# Ranked variants of a nanobody against carbohydrate deacetylase

This site on carbohydrate deacetylase posed a problem of mixed chemistry. Nonpolar side chains lay among charged residues, histidines and exposed backbone groups, so a binder had to cover greasy surface while compensating the polar atoms it stripped of water.

Target sequence: MIKLIVNADDFGLTEGTNYGIIDGHINGLVNSTTMMMNMPGTEHAVHLAKEYKTLGVGVHLVLTAGKPLLGDVPSLVSSDGLFHKQSVVWEGKVNPEEVEREWTAQIEKFLSYGLKPTHLDSHHHVHGLPILHDVLERLAATYNVPIRRCEEERAVRPFSDLFYSDFYADGVTEDYFVKLKERVQGEQTVEIMVHPAYIDPELVKRSSYVMDRVKELRILTESELPEGIELVKF

Starting nanobody (VHH) sequence: QLQLVESGGGLVQAGGSMRLSCAASGFTFLLAMGWHRQAPGKQRELVAKIVDGVIYYDDSVKGRFTISRDNTKNTVYLQMNSLKVEDTAVYYCAAIESFADEEPDYWGQGTQVTVSS

Folding the sequences together gives this model.
């Protein structure tokens, strides 16, 4: 029996994204999501998380979109006060002590709403950078939560045995979930990263991944799991 | 070479119209193209963009500006009508090549638009 986690990233990005994630949960395969704490849809996502308690909710730690929660993290921002884009972060020039402070603030904001996170991951998977992975490992220990599995993972409580990020763009296929049985051997927990949404103007403003989110939502709500795969309950 | 080249800027009276063009060369695929502007003493701001056929406009230009894209020429246009003095700025063409990027990776050199009263 394969244990499946279908995690919708970017909870909180926009209200349209939030409604798409909830629809994917109520009517589809989405059983998990991670919330961004610095986005225009964050408060809306908090309200939905409290209403739909069968949806597992973790923290989607941000370093590459919008503004930091803290005002005194100069290595994390460009001159305009926005977070650096991915390419700059991957150069490794951010100060890991500032990252830890900022990500602590994001987790604390999540907790301040009275929510308990199921796990941690990061926007644009930046914790794949070793110095950021070490920061995330310390935070996971501090808050006693698992983290999304990473290729360079060193030894923490992983959220799953396997993690696949290829349900994305051209990889969004009608038979994706049927074919999981061919990729997974034995009884393992598998996380699939997904990005369903309804489109709103704020999403188009903030993201380059737009129309394919609607395709993801359709496939997630229309797919049936084959025998031998079941959703993890949260 | 990967290039974005703007054209069409200049001086125009308030209430007038102007059309900007931006030709992209050297790119295999462009996910998104758009226009930003920077007025004197202000930060650069998004004016309009097209992402996979879906269009965004800033509220300050909605109803007055029209963005369009010719994928066969890899060119984006900005038709600016009912121009106001507040539209005076350097207008930059911008592009995103892949889904991994939420902010533009490529910028043109900019074209000055001056709206006189």
């Amino acid at each position: 029996m394969i244990k499946l986690i279908v995690n919708a990233d970017d909870f909180g990005l926009t209200e349209g994204t939030n409604y798409g994630i909830i629809d994917g949960h109520i009517n589809g395969l989405v059983n998990s999501t991670t919330m961004m704490m610095n986005m225009p849809g964050t408060e809306h996502a908090v309200h939905l998380a409290k209403e739909y308690k069968t949806l597992g909710v973790g923290v989607h730690l941000v370093l590459t979109a919008g503004k930091p929660l803290l005002g005194d993290v100069p290595s994390l921002v460009s001159s305009d006060g926005l977070f650096h884009k991915q390419s700059v972060v991957w150069e490794g020039k951010v100060n890991p002590e500032e990252v830890e402070r900022e990500w602590t603030a994001q987790i604390e904001k999540f907790l301040s709403y009275g929510l308990k996170p199921t796990h941690l991951d990061s926007h644009h998977h930046v914790h794949g950078l070793p110095i950021l992975h070490d920061v995330l490992e310390r935070l996971a220990a501090t808050y006693n939560v698992p983290i999304r599995r990473c290729e360079e993972e060193r030894a923490v409580r992983p959220f799953s045995d396997l993690f696949y990020s290829d349900f994305y763009a051209d990889g969004v296929t009608e038979d994706y979930f049927v074919k999981l049985k061919e990729r997974v051997q034995g009884e393992q927990t598998v996380e699939i990263m997904v990005h369903p949404a309804y489109i709103d103007p704020e999403l188009v403003k903030r993201s380059s991944y737009v129309m394919d989110r609607v395709k993801e939502l359709r496939i997630l709500t229309e797919s049936e799991l084959p025998e031998g795969i079941e959703l993890v309950k949260f | 070479q990967l290039q974005l080249v703007e054209s069409g800027g200049g001086l125009v009276q308030a209430g007038g119209s102007m059309r900007l063009s931006c030709a992209a060369s050297g790119f295999t695929f462009l996910l998104a193209m758009g226009w930003h502007r920077q007025a004197p003493g202000k930060q650069r701001e998004l004016v309009a963009k097209i992402v996979d056929g879906v269009i965004y406009y800033d509220d300050s230009v909605k109803g007055r500006f029209t963005i369009s894209r010719d994928n066969t020429k890899n060119t984006v246009y900005l038709q600016m009508n009912s121009l106001k003095v507040e539209d005076t700025a350097v207008y930059y063409c911008a592009a995103i090549e892949s889904f991994a990027d939420e902010e533009p990776d490529y910028w043109g050199q900019g074209t000055q638009v001056t709206v006189s009263s």

Every complex described here was modelled, and every binding outcome is a prediction rather than a measurement. Numbering runs sequentially along each chain and follows no antibody scheme.

In the starting complex, the binder's CDR2 lay against target Val204, Lys205, Ser208, Val210 and Met211. CDR3 reached from target Ser208 and Tyr209 across to His123, His124, Lys85 and Gln86, while CDR1 touched Ser208. Each trial made one change to the parent sequence, meaning the best design at that point.

1. The I96K variant was predicted to bind far worse than the parent sequence. Ile96, in the binder's CDR3, had rested against target Ser208, and with lysine there the complex could not be modelled with confidence. A charged amine may have been costly to accommodate in space formerly filled by hydrocarbon. Isoleucine stayed.

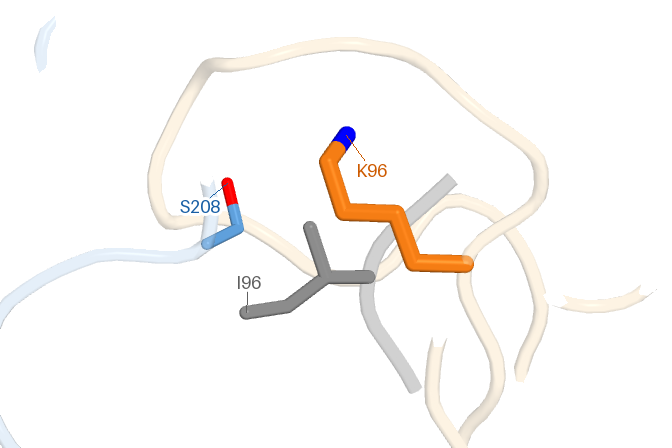
I96K beside target Ser208, with the old side chain in gray, the new one in orange and the target in blue. These views use one predicted model apiece and draw its polar contacts as dashes; the text counts only contacts that most of the models share.

2. With V51T, the binder ranked below the parent sequence in predicted binding. Val51 in CDR2 had packed against target Ser208 and Val210, whereas the variant had no reliable placement. Threonine is nearly the same shape but swaps a methyl for a hydroxyl, which suggested that the nonpolar character of valine mattered. The change was dropped.

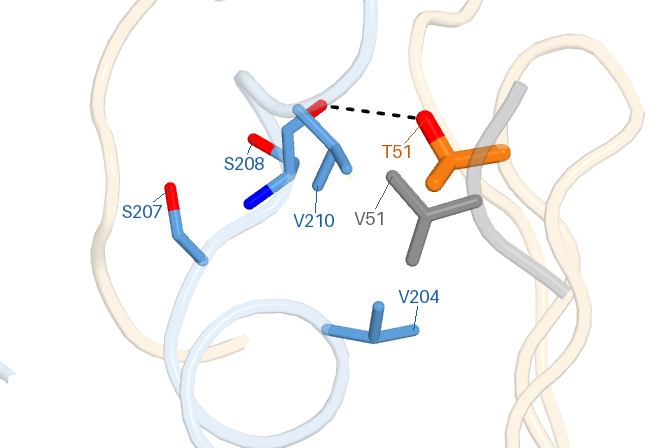
V51T with target Val204, Ser207, Ser208 and Val210.

3. Variant Y56E had a much lower computed affinity than the parent sequence. The ring of CDR2 Tyr56 had lain against Val204 and Lys205 on a target helix. Glutamate might have seemed a natural partner for that lysine, but no dependable binding geometry emerged. Losing the broad packing surface probably outweighed any attraction between charges, and tyrosine remained.

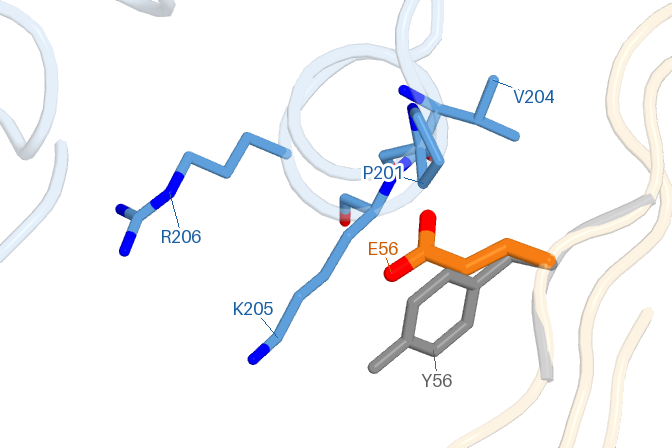
Y56E, laid onto the parent's pose, with target Pro201, Val204, Lys205 and Arg206.

4. For V54E, the prediction was much weaker binding, and the change was discarded. Val54 in CDR2 had sat against target Val204 and Met211. The variant's position on the target was uncertain, but the likely difficulty was that these nonpolar neighbours offered a carboxylate nothing in exchange for its water.

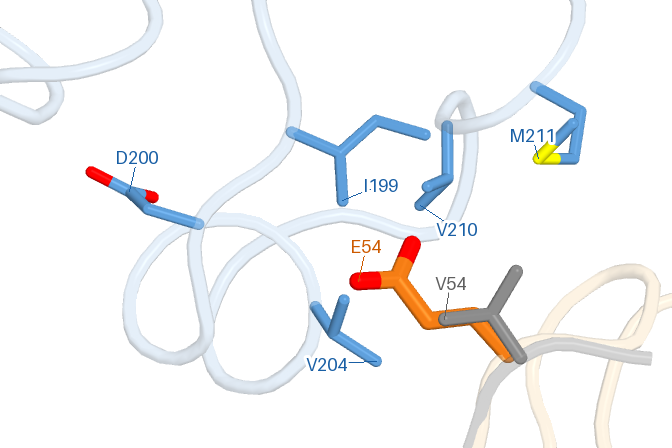
V54E, superimposed on the parent's pose, with target Ile199, Asp200, Val204, Val210 and Met211.

5. With V54L, the binder was predicted to rank far above the parent sequence. Leucine kept valine's contacts with target Val204 and Met211 and reached on to Ile199 and Val210. Nearby, binder Asp52 gained a hydrogen bond to the Met211 backbone, while binder Lys49 stopped packing against target Lys205. The longer hydrocarbon apparently filled out a hydrophobic patch that glutamate had suited poorly. Leu54 was carried forward.

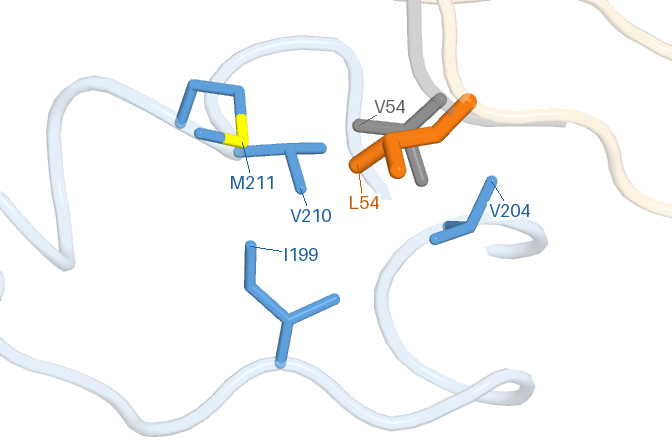
V54L among target Ile199, Val204, Val210 and Met211.

6. Variant L31A had a higher predicted affinity than the parent sequence. Leu31 in CDR1 had packed against target Ser208, which alanine only grazed, so the contacts alone did not explain the gain. Possibly the bulkier side chain had crowded this target loop. Ala31 joined Leu54 in the parent sequence.

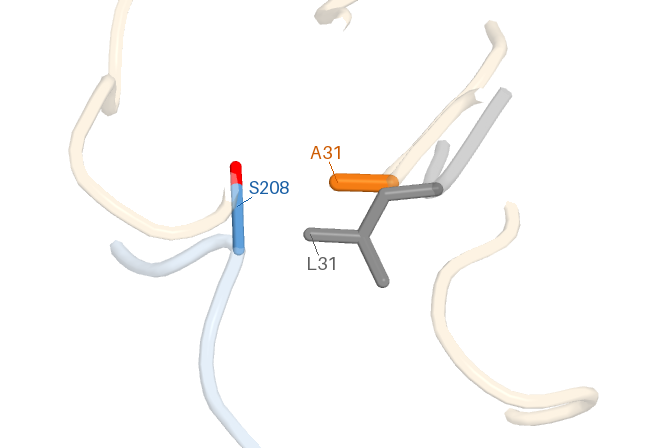
L31A next to target Ser208.

7. The E102Q variant was expected to bind less well and was not kept. Glu102 in CDR3 had hydrogen-bonded to target His123 and leaned on His124. Glutamine preserved the hydrogen bond but lost the packing. Since the two side chains are almost the same size, the missing negative charge was a plausible cause.

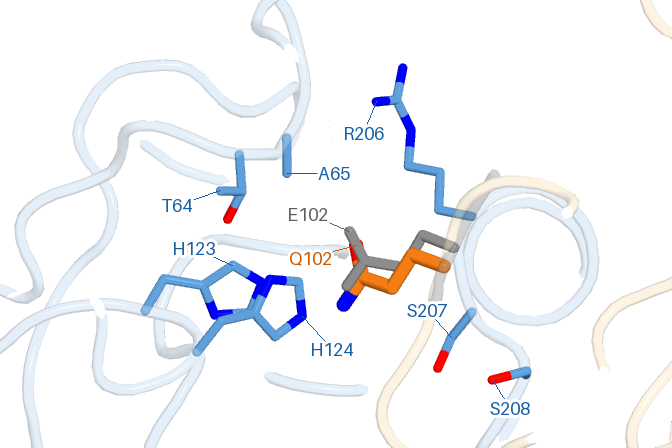
E102Q with target His123, His124 and surrounding residues.

8. With K49G, the modelled binder fell far below the parent sequence. Lys49 in CDR2 had donated hydrogen bonds to the target backbone at Val204, Lys205 and Ser207, where a helix gives way to a loop. An ammonium group suits the carbonyls exposed at such a turn. Glycine gave no trustworthy complex, presumably because that anchor was gone, though added flexibility could have contributed. Lysine was retained.

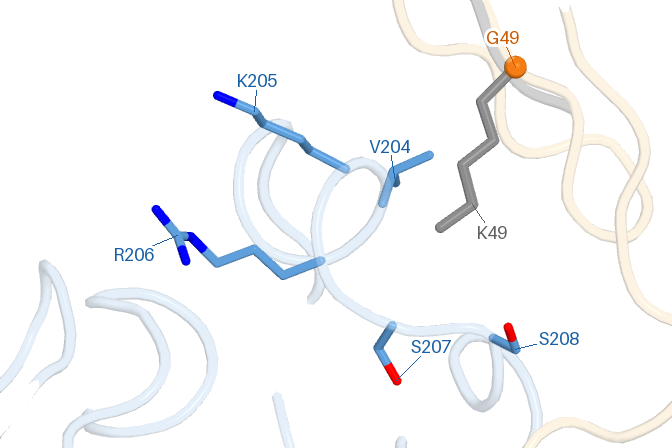
K49G, laid onto the parent's pose, with target Val204 through Ser208.

9. Variant Y56F had about the same computed affinity as the parent sequence. Phenylalanine covered target Val204 and Lys205 just as tyrosine had. Taken with Y56E, this implied that the ring did the work at this CDR2 position and the hydroxyl was dispensable. The parent sequence kept Tyr56.

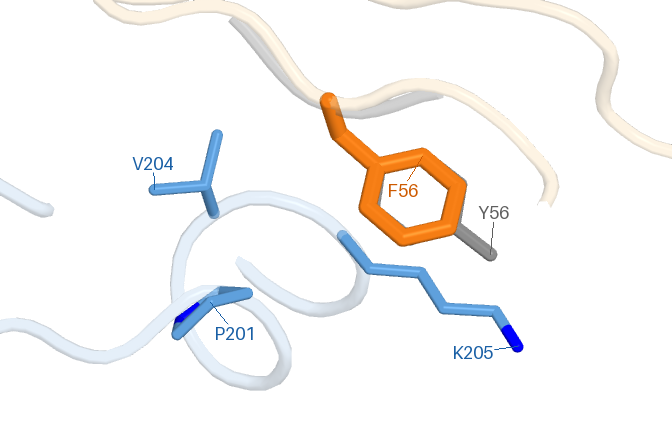
Y56F alongside target Pro201, Val204 and Lys205.

10. For I96P, the prediction was weaker binding. By this stage binder Ile96 only brushed target Ser208, as did proline. Further along CDR3, Ala100 lost its backbone hydrogen bond to target Gln86, while Glu102 gained contact with target Arg206. Proline's restricted backbone may have shifted the loop, and the poor showing of lysine would also fit a role for isoleucine in supporting CDR3. Ile96 stayed.

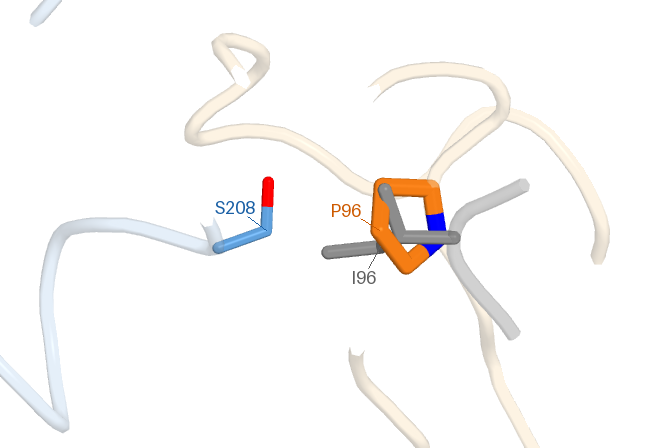
I96P beside target Ser208.

11. With E102D, the binder ranked alongside the parent sequence in predicted binding. The shorter side chain gave up target His123 and His124, instead packing against Ser207 and hydrogen-bonding to the Ser208 backbone. Aspartate had kept the charge while changing partners, whereas glutamine had kept the His123 bond without the charge, so acidity seemed the more important feature. Glu102 remained.

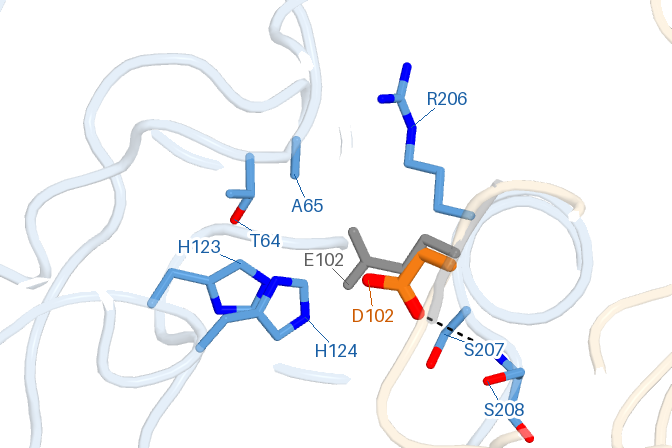
E102D with target His123, His124, Ser207, Ser208 and their neighbours.

12. Variant F99K had a higher modelled affinity than the parent sequence. Phe99 in CDR3 had packed against target Tyr168, Ala169 and Tyr209. Lysine let go of Tyr168 and Ala169, stayed against Tyr209 and formed a salt bridge with target Asp212. Binder Asp52 also gained a hydrogen bond to the backbone of target Val210. Lysine's methylene chain can pack while its tip pairs with an acid, which apparently more than repaid the lost ring. Lys99 was carried forward.

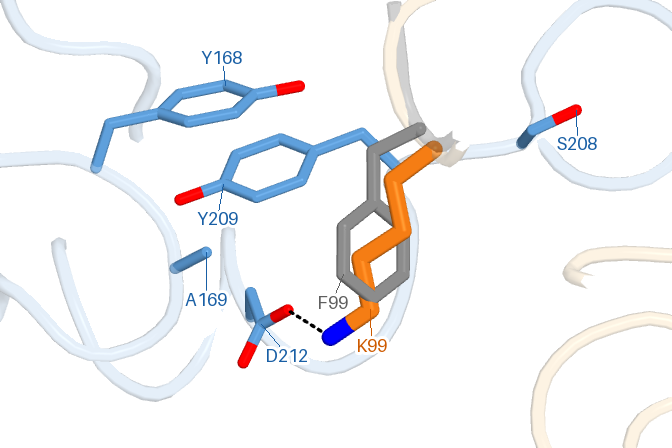
F99K with target Tyr168, Ala169, Ser208, Tyr209 and Asp212.

13. The E102D variant, now made with Lys99 present, was predicted to bind about as well as the parent sequence. Glu102 had both hydrogen-bonded to and packed against target His123. Aspartate instead touched target Arg206 and bonded to the Ser208 backbone, and binder Ala100 lost its backbone hydrogen bond to target His124. Either acid again seemed serviceable, and glutamate stayed.

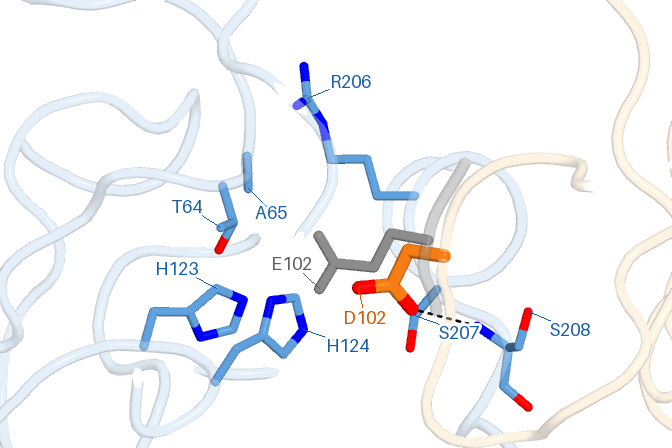
E102D with target residues including His123, His124, Arg206 and Ser208.

14. With A100G, the binder's predicted rank was about level with the parent sequence. The backbone of CDR3 Ala100 had hydrogen-bonded to target Gln86 and His124, while that of glycine bonded to His124, Tyr168 and Ser208. Target Ser208 also picked up packing from binder Ile96 and a backbone hydrogen bond from binder Ser98, and binder Glu102 met target Arg206. These added contacts brought no clear benefit, perhaps because a more flexible loop costs more to order. Alanine was kept.

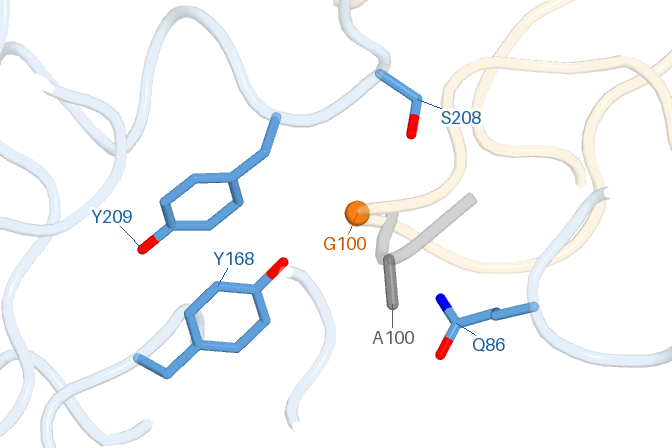
A100G with target Gln86, Tyr168, Ser208 and Tyr209.

15. Variant E102L had a lower predicted affinity than the parent sequence and was set aside. Leucine left target His123 to lie against Ala65, Arg206 and Ser207. Binder Ile96 gained packing with target Ser208, and binder Ser98 and Lys99 gained backbone hydrogen bonds to it. However, the bonds from binder Asp52 to target Val210 and from binder Ala100 to target Gln86 disappeared. As with glutamine, removing the charge was the likeliest cost.

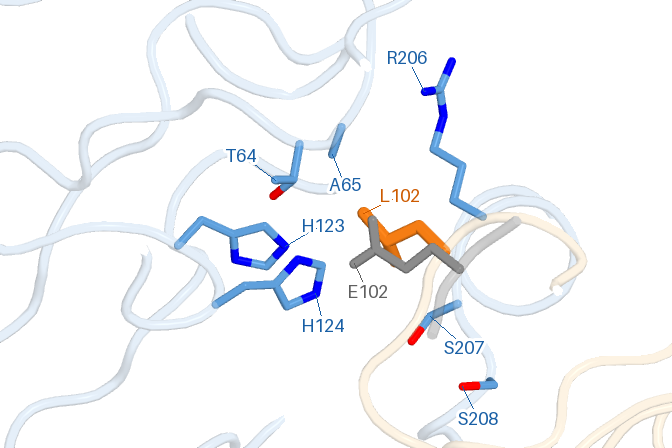
E102L with target Thr64, Ala65, His123, His124 and Arg206 through Ser208.

The best design overall came from trial 12. It carried L31A, V54L and F99K, had a confidently modelled interface, and was predicted to bind far better than the starting nanobody.

Final sequence: QLQLVESGGGLVQAGGSMRLSCAASGFTFLAAMGWHRQAPGKQRELVAKIVDGLIYYDDSVKGRFTISRDNTKNTVYLQMNSLKVEDTAVYYCAAIESKADEEPDYWGQGTQVTVSS

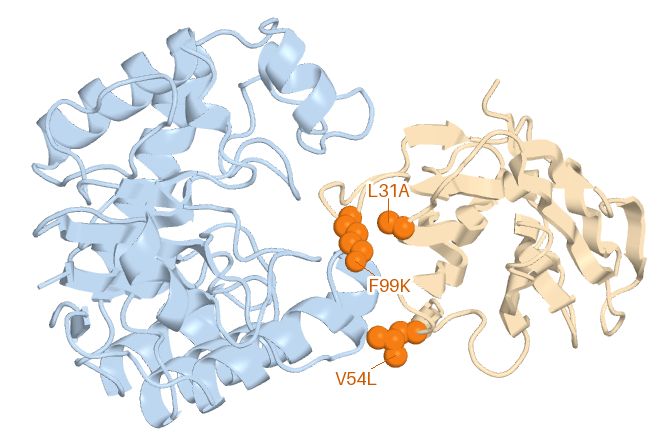
The whole final complex, with the target in pale blue, the binder in pale orange and side chains that differ from the start as orange spheres.

The predictions favored a CDR2 that combined nonpolar packing with hydrogen bonds to the target backbone. That meant valine at binder position 51, leucine at 54 and an aromatic ring, tyrosine or phenylalanine, at 56, together covering the target surface around Ile199, Val204, Val210 and Met211. Binder Lys49 appeared to anchor the adjacent backbone. In CDR1, a small alanine at 31 was preferred to leucine.

In CDR3, the predictions favored isoleucine at 96, a lysine at 99 within reach of target Asp212, and either acid at 102, with alanine or glycine acceptable at 100. Binder Asp105 paired with target Lys85, and binder Asp52 and Asp101 supplied hydrogen bonds, though none of these was varied. The changes to avoid were glutamate at 54 or 56, threonine at 51, glycine at 49, lysine or proline at 96, and the neutral replacements at 102. Extra contacts alone did not ensure better predicted binding.